Student: The target is a mitochondrial import inner membrane translocase subunit from Lolium: MDASGVNPRLLALIEEEKRKVIANEIIAKLTDTCWDKCITGSIGSSFSNSEVACLSNCAARFAELKMHIMQQFQKR

The starting nanobody, numbered sequentially like the target, is: QVQLQESGGGLVQAGGSLRLSCAASGRTSGILLMGWYRQAPGKERELVATISPRSVAYYADSVRGRFTIARDNAKNTVYLQMNSLNPEDTAVYYCNALSFDVDDTPFINYWGQGTQVTVSS

Computed backbone of the complex, before any changes:
Amino acid sequence: MDASGVNPRLLALIEEEKRKVIANEIIAKLTDTCWDKCITGSIGSSFSNSEVACLSNCAARFAELKMHIMQQFQKR
Amino acid sequence: QVQLQESGGGLVQAGGSLRLSCAASGRTSGILLMGWYRQAPGKERELVATISPRSVAYYADSVRGRFTIARDNAKNTVYLQMNSLNPEDTAVYYCNALSFDVDDTPFINYWGQGTQVTVSS
Repeated sequence: MDASGVNPRLLALIEEEKRKVIANEIIAKLTDTCWDKCITGSIGSSFSNSEVACLSNCAARFAELKMHIMQQFQKR
Repeated sequence: QVQLQESGGGLVQAGGSLRLSCAASGRTSGILLMGWYRQAPGKERELVATISPRSVAYYADSVRGRFTIARDNAKNTVYLQMNSLNPEDTAVYYCNALSFDVDDTPFINYWGQGTQVTVSS
């Protein structure tokens, strides 16, 4: 027990879950932004070539986002 | 472009409290995270706290339970309430915003100018 009365291992697990929740919020915001940018017309039976390319480029940003989140939350 | 303006730093005795503020202006719609980092002399800049758009907060181990981050979305402002300060908290505190624009801009970290916090024993 530390001075706060909280088990350090439990606190570490709670903080890891907070990092995951924050990452999911950011991914959801990115996903919404990608959709709004890339899908400009009516939804048909399939996406156009330009819509697919736009979505693919935007999805590549998810890997970049993961790296930024890891850097932001680097434990010290 | 996002501009960050910090305020609220100063000198305080151990056990005291300070409240830092950071106002964001410019193209704030792309901000994904806001938070605070600090850098003590001779040390690397370290994360203190960060807060998501829906106000989920994360804290470094060294400040958890003593510091509280909050945001005011109407003012595009984030606050750091620092309680039970000790001399080890002495540092320059920097506001940070992680931003994204889907057009051609990569993820960008914006930083404030820094505000000095000094905790005397």

Tutor: All structures and changes in binding here are predicted, not measured.

Student: The starting nanobody has no reliable pose, so its contacts are unknown. Should I expect changing its threonine 105 to tryptophan, in CDR3, to leave binding intact or alter it?

Tutor: Predicted binding stays about the same. The pose remains unsettled, so we keep the starting sequence as the working design.

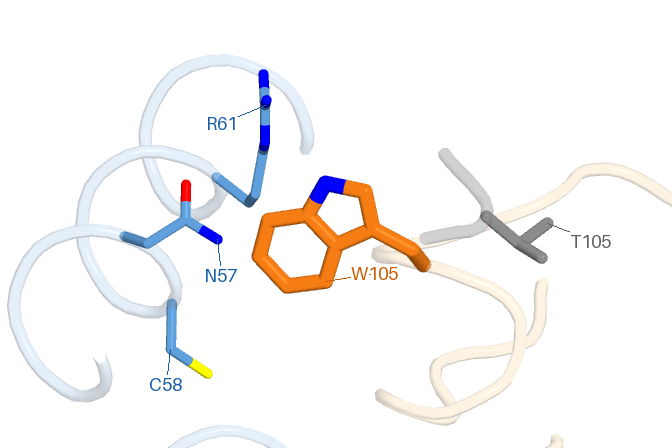
Threonine 105 to tryptophan near the target's Asn57, Cys58 and Arg61, with the old side chain gray, the new orange and target residues blue. Throughout, dashed lines are the polar contacts of just the one model drawn; only those that persist from model to model count as bonds in the text.

Student: True or false: glycine 30 to aspartate in CDR1, with serine 52 to glycine and tyrosine 58 to leucine in CDR2, would favor binding.

Tutor: True, as predicted, and this becomes the working design. A pose emerges with Leu58 against the target's Glu15, Lys18, Arg19, Ile22 and Phe73. Gly52 grazes the target's Ile22 and Glu25, while Asp30 has no consistent partner. Leucine may suit the carbon stems of those charged residues, but the changes share the credit.

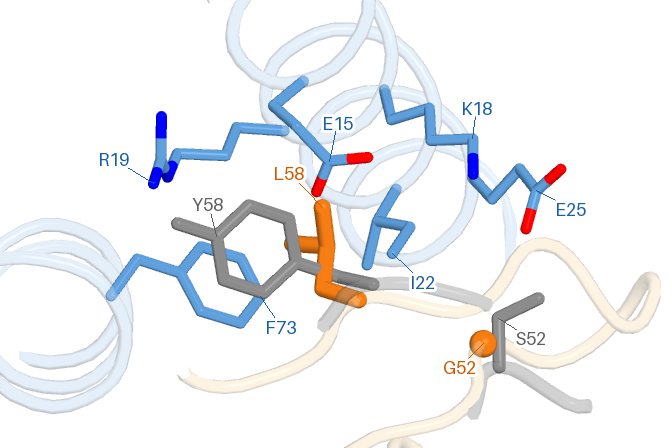
Tyrosine 58 to leucine and serine 52 to glycine beside target Lys18, Arg19, Ile22 and Glu25.

Student: Besides that Leu58 patch, our Asn96 brushes the target's Gln72, and our Val102 meets its Lys37, Asn57 and Cys58. Do leucine 58 to asparagine, asparagine 96 to arginine and valine 102 to aspartate damage the interface?

Tutor: Yes, predicted binding suffers greatly, and no dependable pose remains. Making two greasy contact residues polar is a plausible cause.

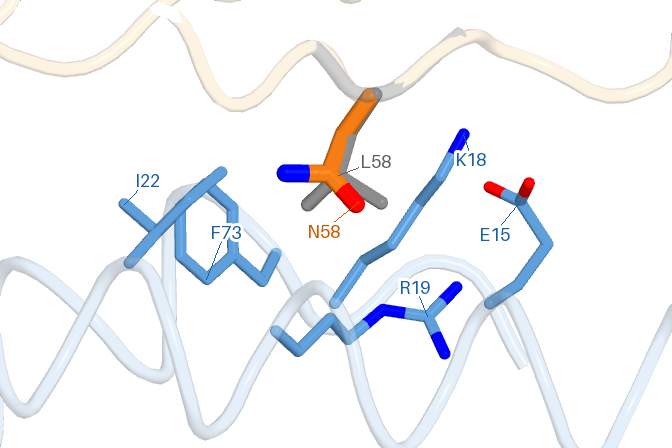
Leucine 58 to asparagine, overlaid on the earlier pose, near target Lys18, Arg19 and Ile22.

Student: Our Pro53 rests against the target's Glu25. What should I expect from proline 53 to lysine?

Tutor: Weaker predicted binding, with the pose now uncertain. Despite lysine's attraction to glutamate, CDR2 may need proline's compact, rigid ring.

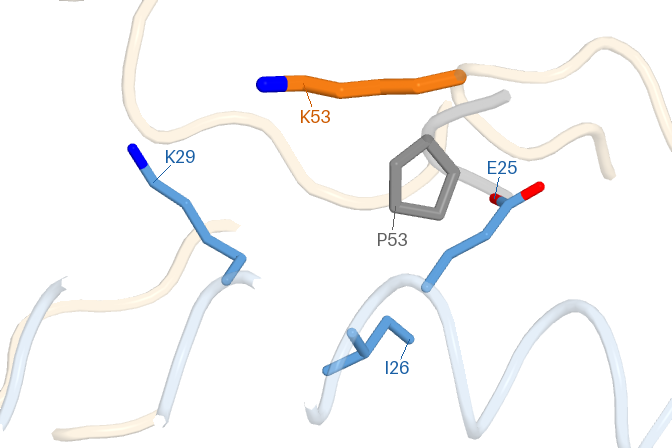
Proline 53 to lysine near target Glu25, Ile26 and Lys29.

Student: Our Tyr59, next to Leu58, skims the target's Glu15. True or false: leucine 58 to lysine with tyrosine 59 to leucine would favor binding.

Tutor: False; the mutant is predicted to be far worse and has no clear pose. Lysine would put positive charge beside the target's Lys18 and Arg19, though losing the tyrosine could also matter.

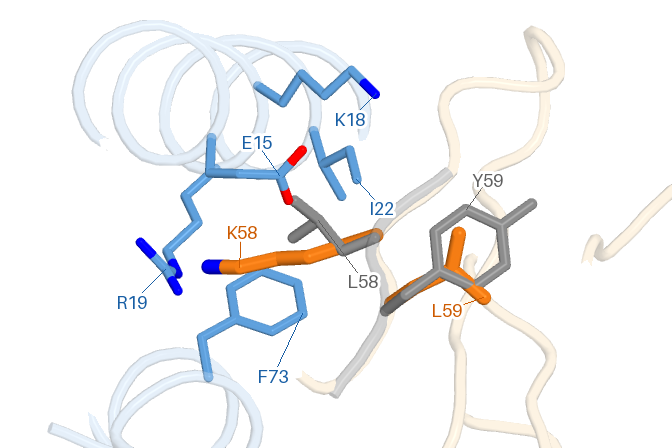
Leucine 58 to lysine and tyrosine 59 to leucine, overlaid on the earlier pose, near target Glu15, Lys18 and Arg19.

Student: Our Gly52 grazes the target's Ile22 and Glu25, Leu98 its Leu65 and Gln72, and Val102 packs against its Lys37 and Cys58. Do glycine 52 to tyrosine, leucine 98 to methionine and valine 102 to isoleucine hurt?

Tutor: Yes, predicted binding falls steeply, without a settled pose. A ring replacing glycine may crowd the interface, but the causes cannot be separated.

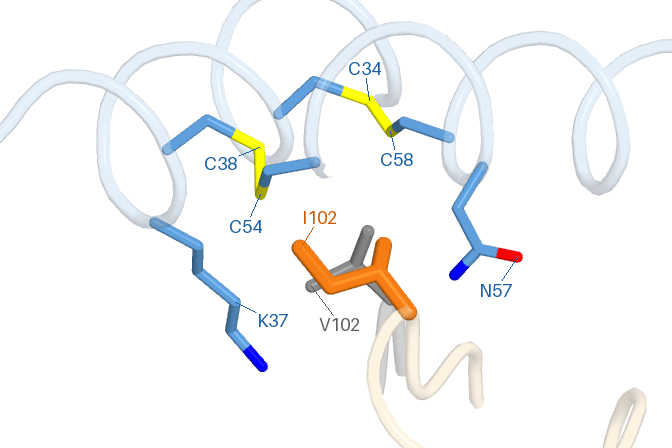
Valine 102 to isoleucine near target Lys37, Asn57 and Cys58.

Student: Our Pro106 leans on the target's Arg61. Would proline 106 to lysine alter binding?

Tutor: For the better, in the prediction, so we keep it. Lys106 has no stable contact, but our Val102 gains the target's Thr33 and our Arg27 no longer sits near its like-charged Lys37. Some favorable contacts also vanish, so the reason is unclear; perhaps the loop relaxes.

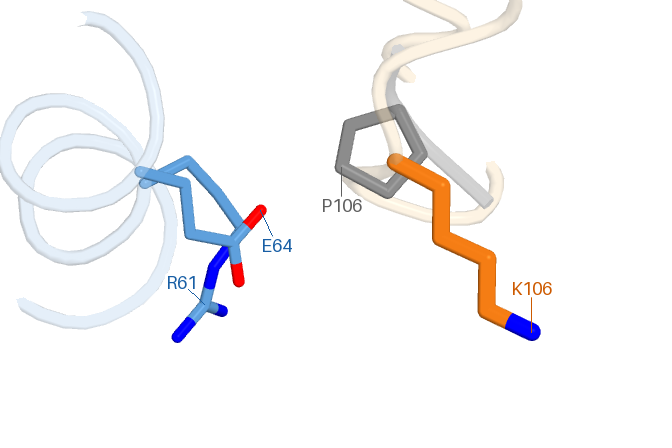
Proline 106 to lysine near target Arg61 and Glu64.

Student: Our Leu32 packs against the target's Ile26, Lys29 and Leu30, Gly52 lies by its Glu25, and Asp103 brushes its Lys37. True or false: leucine 32 to isoleucine, glycine 52 to aspartate and aspartate 103 to leucine would favor binding.

Tutor: False; predicted binding is much poorer, and the pose becomes unreliable. Aspartate may repel Glu25, and isoleucine's different branching may fit badly.

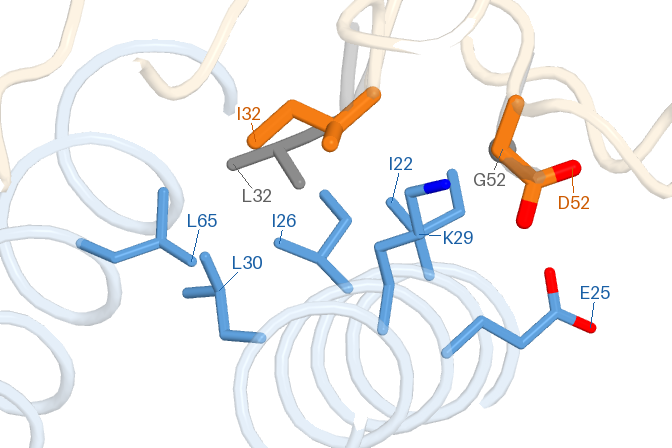
Leucine 32 to isoleucine and glycine 52 to aspartate near target Glu25, Ile26 and Leu30.

Student: Our Thr105 touches the target's Arg61, and Phe107 its Leu30, Arg61, Glu64 and Leu65. Does threonine 105 to tryptophan with phenylalanine 107 to isoleucine damage the interface?

Tutor: No, binding likely benefits, and both carry forward. Trp105 spreads over the target's Lys37, Cys54, Asn57, Cys58 and Arg61, while Ile107 keeps the old contacts except Leu30. Tryptophan made little difference earlier, so it may need an established pose or the smaller neighbor.

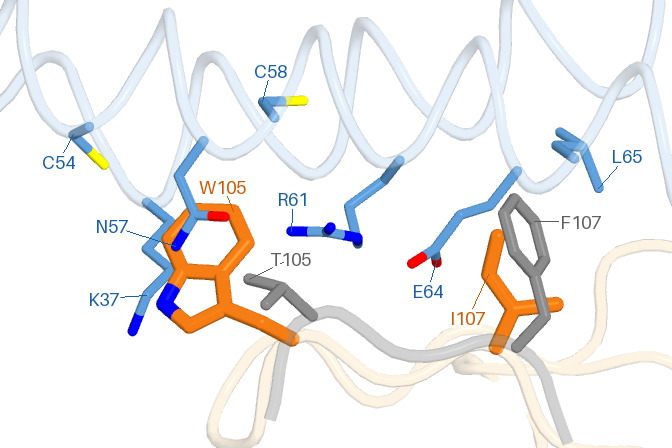
Threonine 105 to tryptophan and phenylalanine 107 to isoleucine against target Cys54, Cys58, Arg61 and Leu65.

Student: Our Val56 contacts the target's Lys18, Val21 and Ile22, Phe100 its Leu30, Thr33, Cys34 and Arg61, and Asp104 nothing steadily. What about valine 56 to methionine, phenylalanine 100 to leucine and aspartate 104 to glutamine?

Tutor: Predicted binding improves, giving a new working design. Met56 keeps that packing and adds a backbone hydrogen bond with the target's Glu25. Leu100 retains Leu30 and Arg61, Gln104 stays free, and our Asp30 gains a salt bridge to the target's Lys37. The added polar contacts may explain the gain.

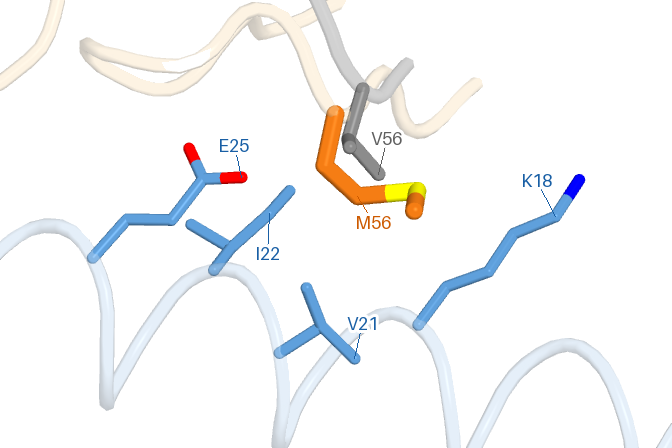
Valine 56 to methionine beside target Lys18, Val21, Ile22 and Glu25.

Student: Asp30 and Met56 hold those contacts, and Tyr59 still skims the target's Glu15. True or false: aspartate 30 to glutamate, methionine 56 to histidine and tyrosine 59 to arginine would favor binding.

Tutor: False; the prediction is far worse, with no trustworthy pose. Histidine may suit the greasy Val21 and Ile22 poorly, though any of these changes could contribute.

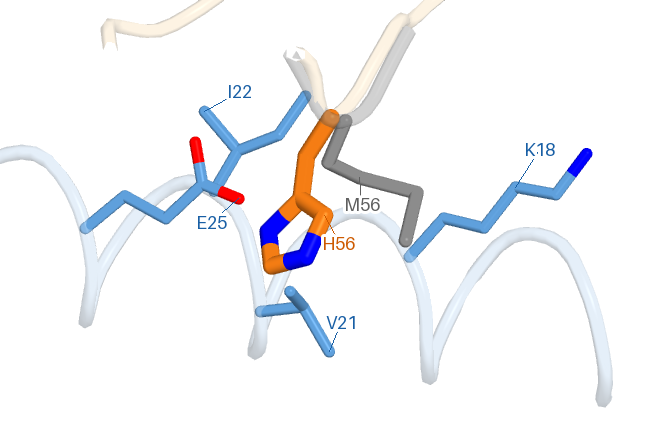
Methionine 56 to histidine, overlaid on the earlier pose, near target Val21, Ile22 and Glu25.

Student: Our Leu58 now covers the target's Lys18, Arg19 and Ile22, Tyr59 borders its Glu15, and Leu100 meets its Leu30 and Arg61. Are leucine 58 to proline, tyrosine 59 to phenylalanine and leucine 100 to valine damaging?

Tutor: Yes, severely, by prediction. Pro58 keeps the same partners and Phe59 gains a backbone hydrogen bond with Glu15, but Val100 misses Arg61. Our Asp30 salt bridge and Met56 hydrogen bond disappear, suggesting the loops seat less well.

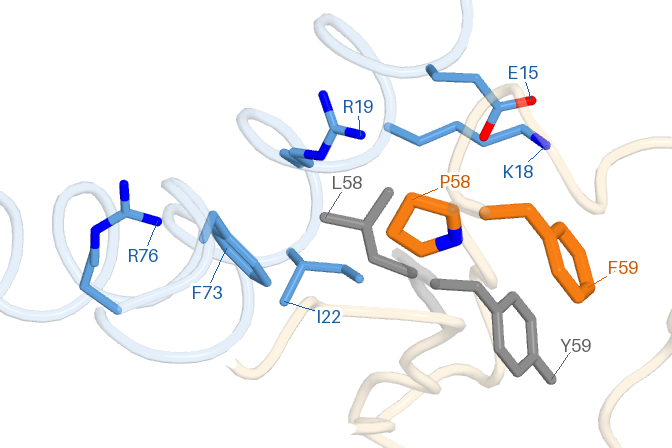
Leucine 58 to proline and tyrosine 59 to phenylalanine near target Glu15, Lys18, Arg19 and Ile22.

Student: Our Pro53 now touches the target's Glu25, Ile26 and Lys29. What should I expect from proline 53 to lysine here?

Tutor: A large predicted loss, and no firm pose. Again the ring seems important, and lysine may also repel Lys29.

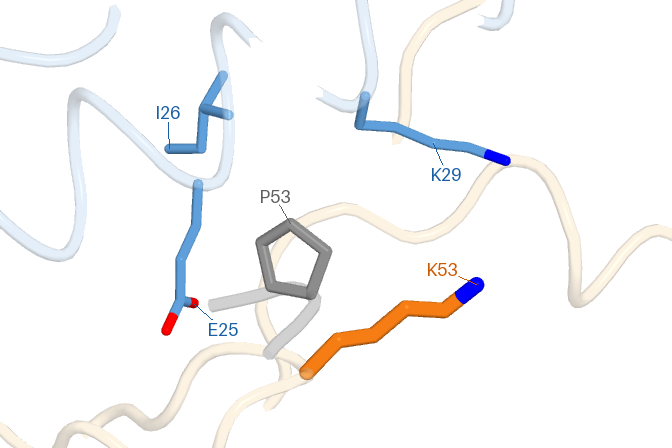
Proline 53 to lysine beside target Glu25, Ile26 and Lys29.

Student: Our Leu33 touches the target's Ile26, Arg54 its Glu25, and Trp105 its Cys54, Asn57, Cys58 and Arg61. True or false: leucine 33 to valine, arginine 54 to tyrosine and tryptophan 105 to tyrosine would favor binding.

Tutor: False; predicted binding drops sharply. Val33 and Tyr54 keep their partners, but Tyr105 loses both cysteines, and our Leu98 and Ile107 lose contacts too. The smaller ring may anchor CDR3 less well.

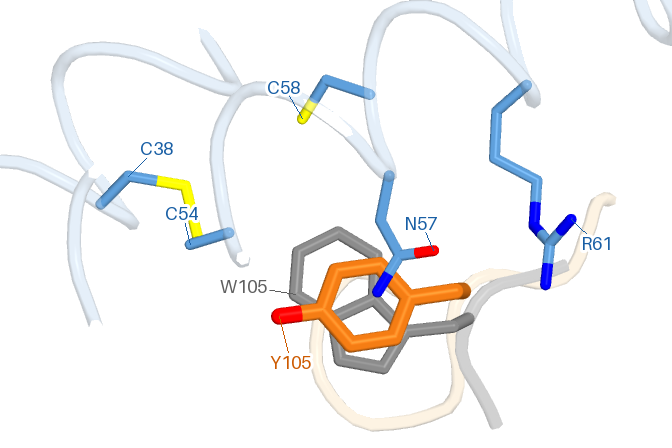
Tryptophan 105 to tyrosine near target Cys54, Asn57, Cys58 and Arg61.

Student: Our Ser55 grazes the target's Glu25, Leu58 covers its Ile22 patch, and Leu98 contacts its His68. Do serine 55 to isoleucine, leucine 58 to arginine and leucine 98 to valine harm the interface?

Tutor: Yes, binding likely suffers heavily. The nanobody shifts: Ile55 lands on the target's Thr31 and Trp35, Arg58 only skims that new area, and Val98 has no steady partner. Repulsion from the target's Lys18 and Arg19 may contribute.

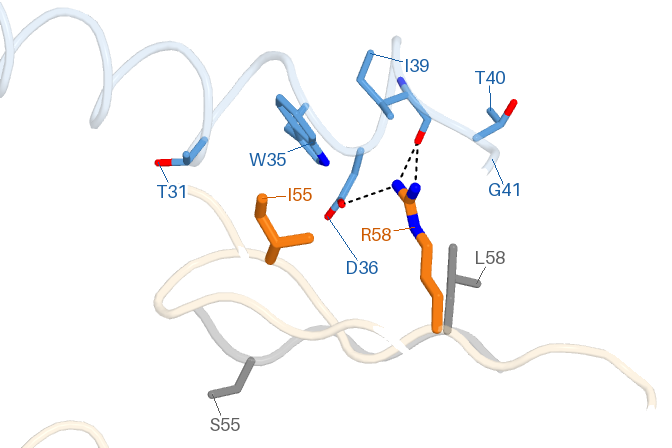
Leucine 58 to arginine and serine 55 to isoleucine, with the old binder overlaid on the new pose, near target Thr31, Trp35 and Ile39.

Student: Our Gly52 brushes the target's Glu25, Leu100 meets its Leu30 and Arg61, and Trp105 covers its Cys54 and Cys58. Would glycine 52 to serine, leucine 100 to phenylalanine and tryptophan 105 to serine alter binding?

Tutor: For the worse, as modelled. Ser52 hydrogen-bonds to Glu25 and Phe100 adds the target's Cys34 and Cys58, but Ser105 only grazes Asn57 and Arg61, and our Asp30 salt bridge breaks. The losses apparently outweigh the gains.

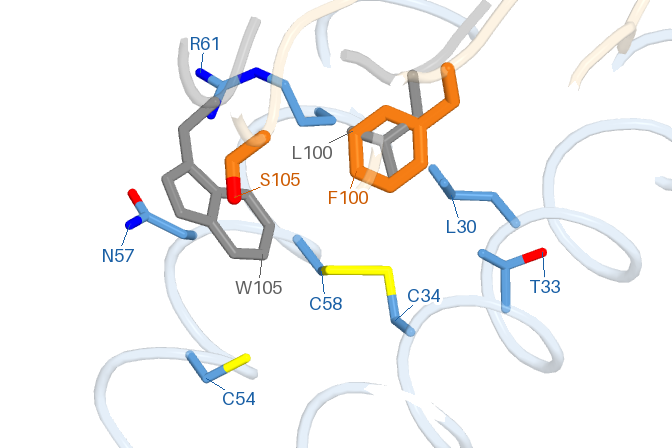
Leucine 100 to phenylalanine and tryptophan 105 to serine near target Leu30, Cys34, Cys58 and Arg61.

Student: Our Trp105 also makes a backbone hydrogen bond with the target's Arg61. True or false: tryptophan 105 to arginine would favor binding.

Tutor: False; this change alone is predicted to be far worse. Arg105 merely brushes the target's Asn57, and our Met56 and Ile107 lose hydrogen bonds. Like tyrosine and serine, arginine probably cannot replace the broad ring, and it may repel Arg61.

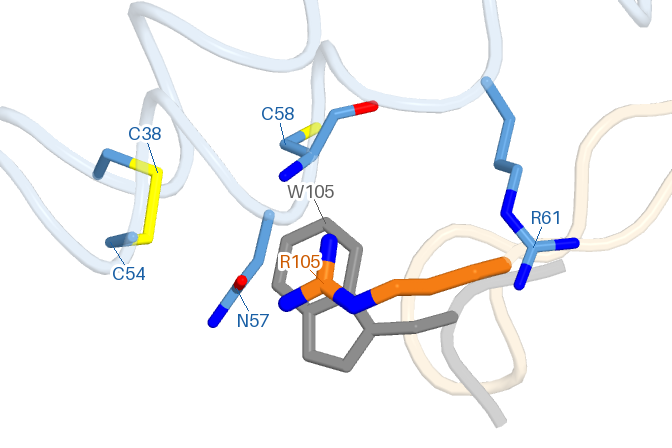
Tryptophan 105 to arginine near target Cys54, Asn57, Cys58 and Arg61.

Student: Which design is best overall?

Tutor: The working design that gained Met56, Leu100 and Gln104. It is predicted to bind far better than the start, with moderate confidence in its interface: QVQLQESGGGLVQAGGSLRLSCAASGRTSDILLMGWYRQAPGKERELVATIGPRSMALYADSVRGRFTIARDNAKNTVYLQMNSLNPEDTAVYYCNALSLDVDQWKIINYWGQGTQVTVSS

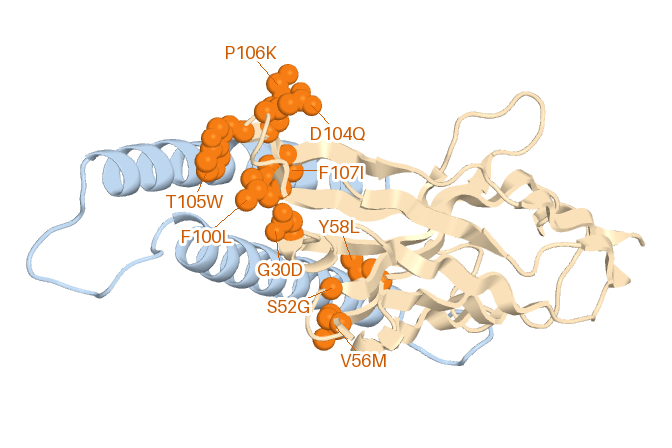
The final complex, with the target pale blue, the nanobody pale orange and changed side chains as orange spheres.

Student: What does this target want from a binder?

Tutor: The predictions favor nonpolar side chains laid along its helices. In CDR3, they favor tryptophan at 105 over the target's Cys54, Cys58 and Arg61, flanked by Leu100, Val102 and Ile107. In CDR2, they favor a rigid Pro53, with Met56 and Leu58 around the target's Ile22. In CDR1, Leu32 and Leu33 cover the target's Ile26, while Asp30 pairs with its Lys37.

They disfavor lysine at 53 and arginine at 105, and prefer lysine to proline at 106. Less certainly, since those changes came in groups, they argue against smaller residues at 105, polar or positive ones at 58, and bulk or negative charge at 52.